Our target is bacterial aspartate 1-decarboxylase: MERIMFRAKIHRATVTQADLDYVGSVTIDQDLLDAADILVNERVDIYNITNGNRLSTYALSGPRGSGVIGINGAAAHLVQPGDLVIIAAYGNFSEEEARTLEPRVVLVDAQNRILDLQPA

We start from this antibody Fv, numbered sequentially along each chain: VH: QVQLVQSGAEVKKPGASVKVSCKASGYTFTDYDMHWVRQAPGQGLEWVGWISLEYGNTFYAQKFRGRVTMTRDTSISTAYMELSRLRSDDTAVYYCARQRRSPKVLSISFDPWGRGTLVTVSS VL: QAVLTQPPSVSGAPGQRVTISCTGSSSNLGAGSYVHWYQQLPGTAPKLLIYENNKRPSGVPDRFSGSKSGTSASLAITGLQAEDEADYYCQSMGDNGVDQVFGGGTQLTVL

Folding the sequences together gives this model.
């Protein structure tokens, strides 16, 4: 039996861009993706802390060191620059894997700089 | 030694397109992002855009969106910038510039730069 | 669109100190964006001179220094030499976290 488990998140990231004219996805500074172990094109869920909106999309690479969190395309109706979001990834795990899973939590400051990895 | 070697000077008429190449050597091509910057004669530097060499996605300055396309061929370690519907005010030297790696956020800097490619647009 | 403002020119005699200012806004330099500086000798490509406000790449003499405070940054050159005659550009992030912005450039003349 497989369980769908929370495996990674970028917590309280600040939205830096919301452009209706870009391709619909979330553009994330590649250093943040690496820290969270989220791949380009991986499905992510976005929880807008500021306004309560939620959406699912896929991750695209943004310039390393930019701090970019760009929620673009149709999803740009659900966010504004400056909003705080949680970007979460889930995966399918076997019973054994699920019981030993240590989720990757990336905490960031208001400029999307990595603070620390939080213990599970 | 890290090098960026750009294609030679181009002379074009208004309405044409130009494609400039930038071949990298001395490092792992996809480990670094690439930017393009132009400089009109006697003027300052102007950022054109960025490409992820690993993934191929791009961002362009608003002024160029719809006219510029940045691509790469990882098998020959070469980045490209194509600018279409050329105008006389597109006459400039076009530089490729490697994004320096940094652990700092809000820090994007360029080292090294290509020598530049002069694109002249005249009737 | 974010703007970085530099004086169009500065001058100094050999051995003197000059400074070149770079002024941004509260939304970029005032919000923590790093400033980088490039030297462009006549007929050549720009070269990274100072990165991350005040750091020098290998091979750049310590008579070049940078600083940043609030919405302004400064490049200082001490012991001015004839070969320092060049154009100098500051650069930082724009407002959207992706675009890069250059100052208008400062022409340094060594008298």

Every structure and binding outcome here is a computational prediction, and none comes from an experiment.

The first design combines heavy-chain S52→L + Q99→D + L106→R. Originally, S52 grazes target S61, Q99 hydrogen-bonds to the backbone of target R64, and L106 pairs backbones with target G65 while resting against Q111. Computed binding drops sharply. No reliable pose emerges, so we cannot single out a cause, and the starting antibody remains our template.

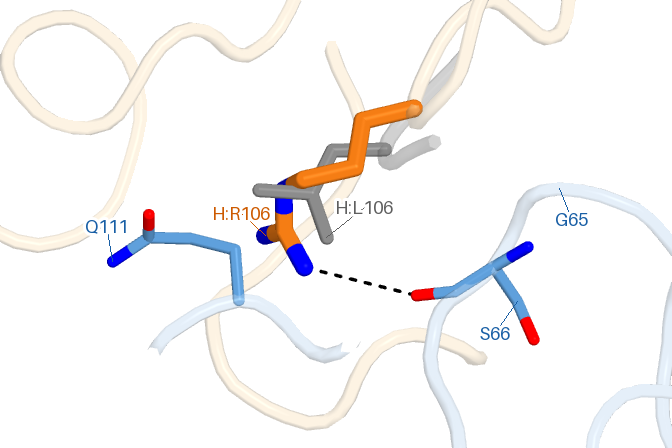
Heavy-chain L106→R beside target G65, S66 and Q111, with the old side chain gray, the new one orange and the target blue. Only one of the repeated predictions is pictured each time, with dashes for its possible hydrogen bonds; the text follows the consensus of the predictions, so the two can differ.

Next, heavy-chain Q99→L alone replaces the glutamine bonded to target R64. This is predicted to strengthen binding, and it becomes the template. Leucine lies against R64, while heavy-chain D33 gains a salt bridge and a backbone hydrogen bond to that arginine. A nonpolar neighbour may help seat the arginine against the aspartate.

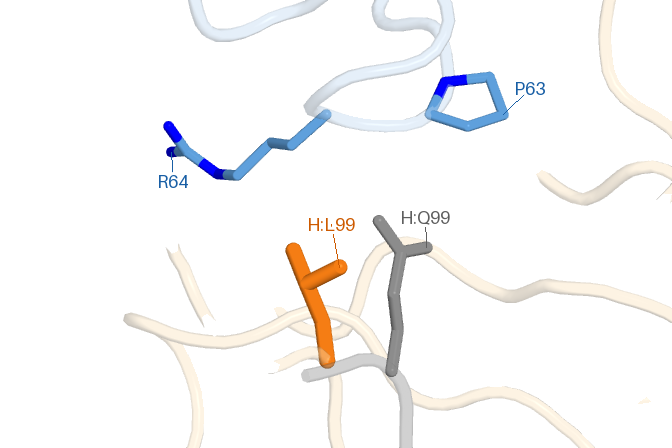
Heavy-chain Q99→L with target P63 and R64.

Now take heavy-chain Y55→L + F59→M + light-chain G32→E. The tyrosine touches target V40 and S61, the phenylalanine T27 and P63, and the glycine just reaches R113. Computed binding goes down, so the template stays. Glutamate makes a salt bridge to target R113, but leucine loses S61 and methionine trades T27 for Y22. Apparently the new charge pair cannot make up for the altered packing.

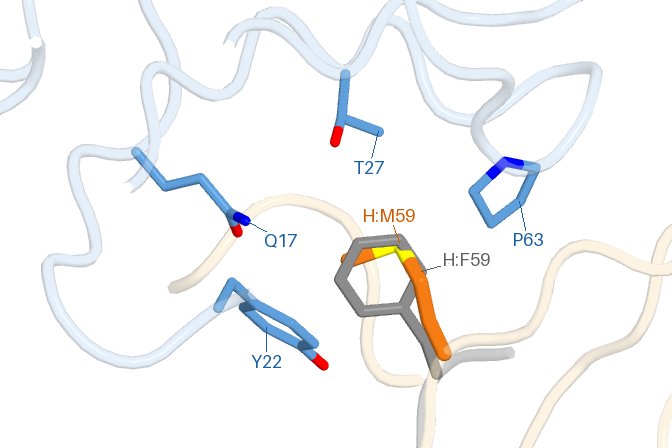
Heavy-chain F59→M among target Q17, Y22, T27 and P63.

In heavy-chain L99→I + light-chain Y34→D + N96→I, the outgoing leucine rests on target R64, the tyrosine has no stable contact, and the asparagine brushes target Q17. Computed binding goes up, and we carry all three mutations forward. Heavy-chain I99 still meets R64, neither light-chain replacement steadily touches the target, and heavy-chain V105 picks up target G67 and Q111. These contacts do not reveal which mutation helps.

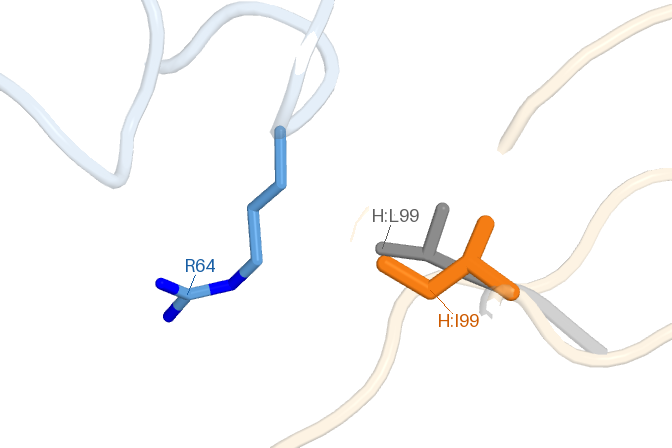
Heavy-chain L99→I next to target R64.

What about heavy-chain F59→M by itself, removing the ring from target T27 and P63? Predicted binding is essentially unchanged, and we keep the template. Methionine holds on to P63 alone, which suggests the ring is dispensable and that the earlier loss owed more to the accompanying mutations.

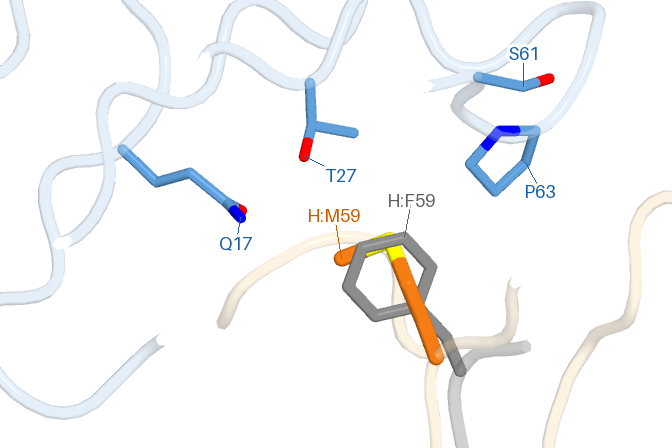
Heavy-chain F59→M with target Q17, T27, S61 and P63.

Heavy-chain Y55→M replaces a tyrosine that now lies against target Q30 and V40. The mutation is predicted to weaken binding greatly, so tyrosine stays. Methionine touches V40 and S61 but misses Q30. A flexible chain may be a poor substitute for a broad, rigid ring here.

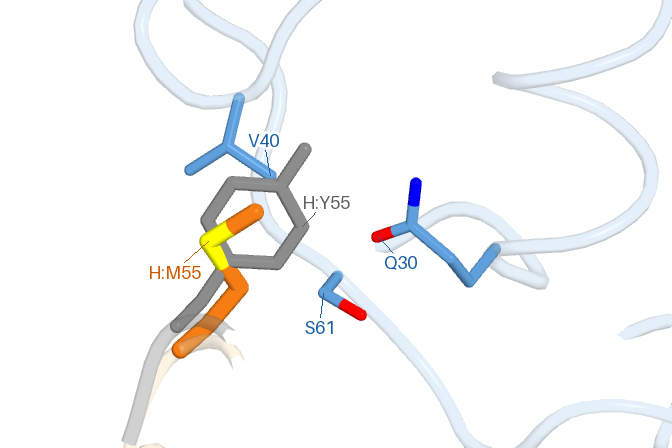
Heavy-chain Y55→M near target Q30, V40 and S61.

With heavy-chain D33→V, we change the aspartate that engages both the charge and the backbone of target R64. Computed binding falls steeply, and the design is set aside. There is no trustworthy pose to inspect, but valine's side chain can supply neither a salt bridge nor a hydrogen bond, which likely explains the loss.

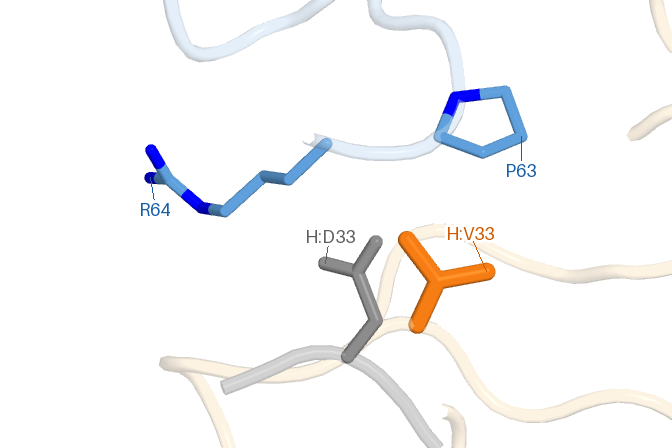
Heavy-chain D33→V beside target P63 and R64.

Light-chain G97→R puts a long side chain where glycine only skims target Q17. This is predicted to strengthen binding, giving us a new template. Arginine lies along target T16, S66 and V68 and hydrogen-bonds to the backbones of S66, G67 and Q111, while its own backbone bonds to Q17. Its reach and multiple hydrogen-bond donors probably suit these loops. Elsewhere, heavy-chain S52 and E54 gain bonds to target Q30.

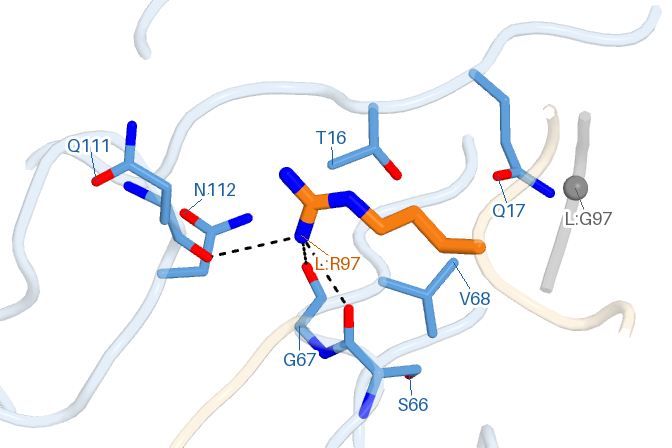
Light-chain G97→R amid target T16, Q17, S66, G67, V68 and Q111.

On this template we revisit heavy-chain Y55→M, with tyrosine still against target Q30 and V40. Computed binding goes down, and we retain tyrosine. Methionine again meets V40 and S61, and the new heavy-chain bonds to Q30 disappear, hinting that tyrosine helps position its loop.

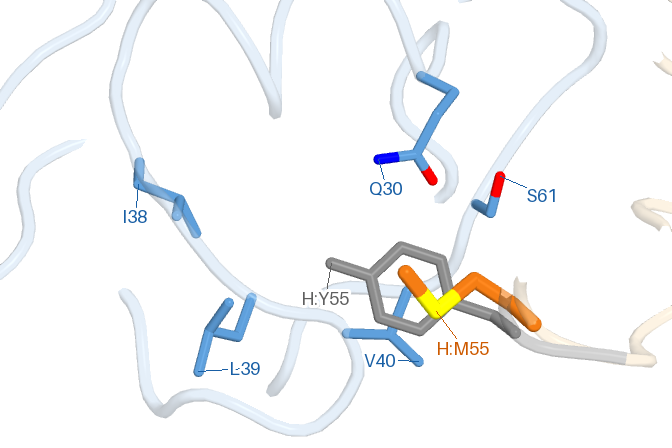
Heavy-chain Y55→M with target Q30, I38, L39, V40 and S61.

Consider heavy-chain D31→Q + I99→E + light-chain V98→F. The aspartate grazes target R64, the isoleucine presses against it, and the valine sits on target P63. Predicted binding is far weaker, and none is kept. Without a dependable pose, the cause is uncertain. Still, both designs with an acid at heavy-chain 99 fare badly, although each carries other mutations.

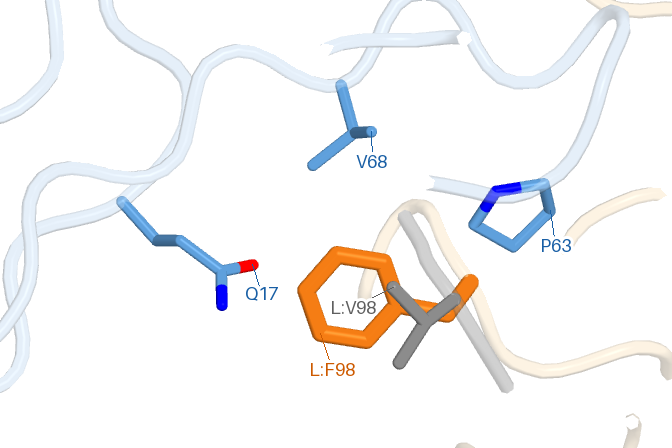
Light-chain V98→F near target Q17, P63 and V68.

Heavy-chain N57→M replaces an amide that hydrogen-bonds to both the backbone and side chain of target S61. It is predicted to weaken binding, so the template stands. Methionine settles against target L60 instead, and that nonpolar contact seems insufficient to repay the lost bonds.

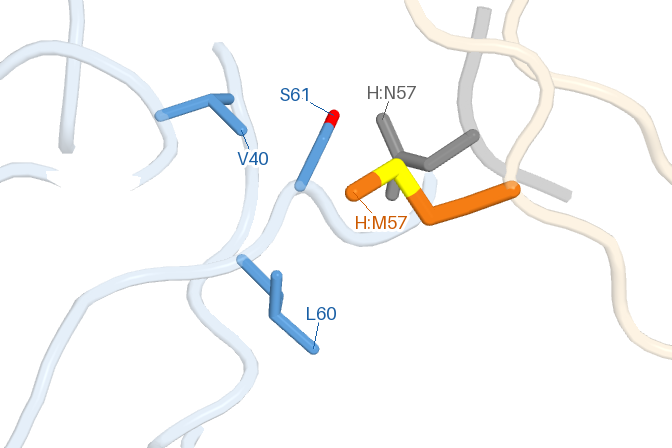
Heavy-chain N57→M beside target V40, L60 and S61.

Then comes heavy-chain L106→N, at the leucine that touches target Q111 and pairs backbones with G65. Computed binding declines, and leucine stays. Asparagine still touches Q111 and bonds to its backbone, but the G65 pairing is gone. Leucine may better hold the loop in register.

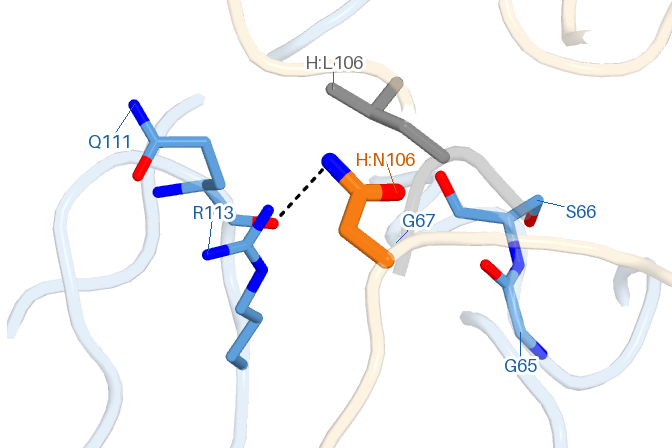
Heavy-chain L106→N with target G65, S66, G67, Q111 and R113.

Heavy-chain I108→L shifts a branch in the side chain that covers target R64, G65 and S66. Computed binding plunges, so we keep isoleucine. Leucine makes only glancing contact with R64. Since the two are isomers, the fit to this loop probably depends on shape.

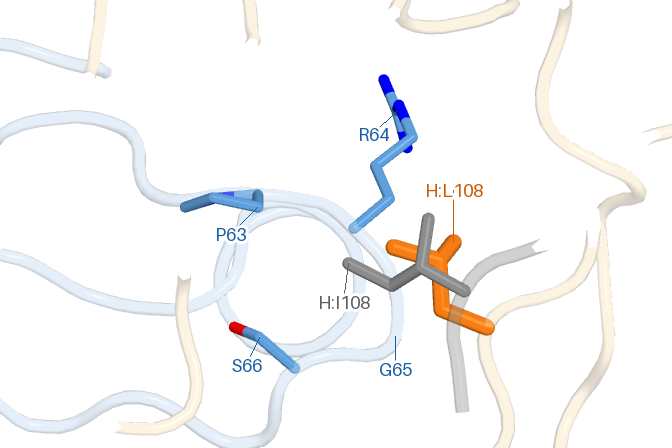
Heavy-chain I108→L along target P63, R64, G65 and S66.

Heavy-chain I108→H + light-chain I96→T + R97→V changes that same isoleucine, another that brushes target Q17, and the arginine bonded to the target's loops. The combination is predicted to weaken binding severely and is dropped. Histidine touches target S66 and bonds to the R64 backbone, but heavy-chain D33 loses its hold on R64. Threonine makes little contact, and valine keeps the arginine's packing partners without its hydrogen bonds. Losing both polar anchors plausibly contributes.

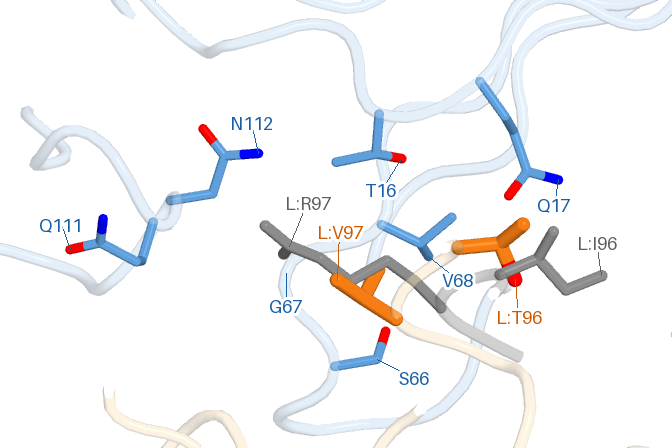
Light-chain I96→T + R97→V among target T16, Q17, S66, G67, V68 and Q111.

Heavy-chain Y55→L now appears alone, at the ring touching target Q30 and V40. Computed binding goes down a long way, and the template is unchanged. Leucine reaches only V40, and heavy-chain S52 and E54 release Q30. Hydrophobicity alone seems not to be enough here.

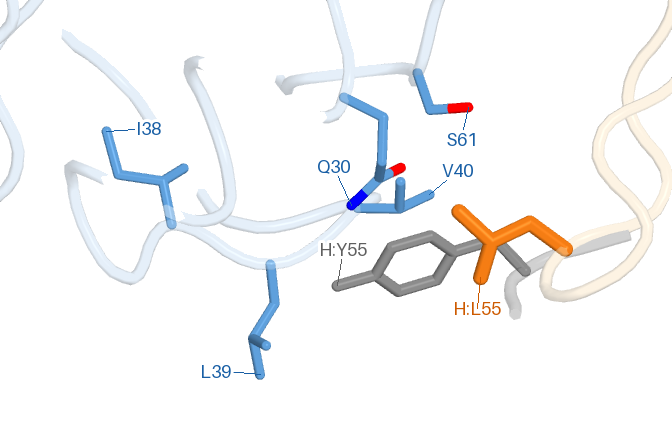
Heavy-chain Y55→L near target Q30, I38, L39, V40 and S61.

In heavy-chain Y55→F + S102→V + light-chain R97→K, we alter that tyrosine, a serine skimming target D31, and the arginine bonded to target S66, G67 and Q111. Predicted binding weakens greatly, so these are left behind. Phenylalanine meets target V40 and S61 but loses Q30, valine hardly reaches D31, and lysine merely grazes Q17. Positive charge alone apparently cannot reproduce the arginine's contacts, though the missing tyrosine hydroxyl may also matter.

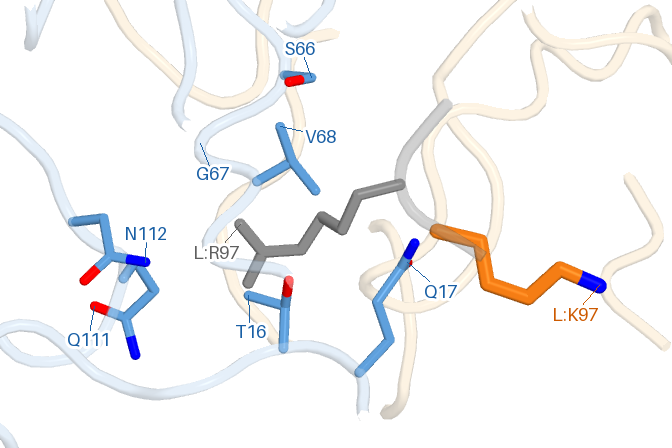
Light-chain R97→K amid target T16, Q17, S66, G67, V68 and Q111.

The best design therefore carries heavy-chain Q99→I + light-chain Y34→D + N96→I + G97→R, and is predicted to bind far more strongly than the start: VH: QVQLVQSGAEVKKPGASVKVSCKASGYTFTDYDMHWVRQAPGQGLEWVGWISLEYGNTFYAQKFRGRVTMTRDTSISTAYMELSRLRSDDTAVYYCARIRRSPKVLSISFDPWGRGTLVTVSS VL: QAVLTQPPSVSGAPGQRVTISCTGSSSNLGAGSDVHWYQQLPGTAPKLLIYENNKRPSGVPDRFSGSKSGTSASLAITGLQAEDEADYYCQSMGDIRVDQVFGGGTQLTVL

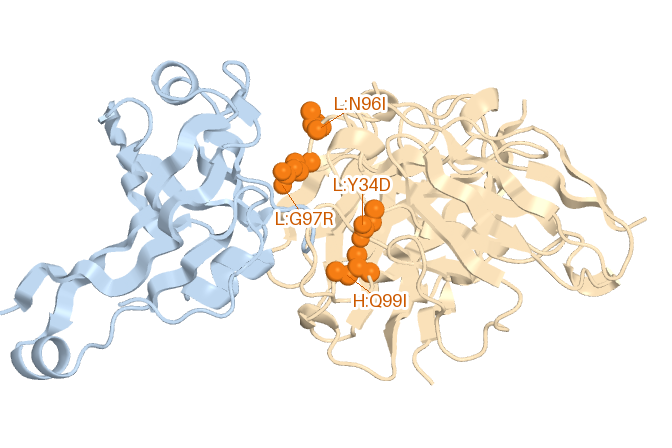
The whole final complex, with the target pale blue, the binder pale orange and the side chains that differ from the start as orange spheres.

So what does this target want? The predictions favor a close grip on its loop from P63 to V68. Around target R64, that means an aspartate at heavy-chain 33, a nonpolar leucine or isoleucine at heavy-chain 99, and isoleucine at heavy-chain 108. They also favor leucine at heavy-chain 106, pairing backbones with target G65, and arginine at light-chain 97, bridging this loop and target Q111.

Alongside, they favor tyrosine at heavy-chain 55 against target Q30 and V40, and asparagine at heavy-chain 57 for target S61, while heavy-chain 59 accepts phenylalanine or methionine. They argue against making the polar anchors nonpolar, swapping that tyrosine for an aliphatic side chain and, more tentatively, placing an acid at heavy-chain 99. Even a swap as conservative as isoleucine to leucine can cost much of the predicted binding where the fit is close.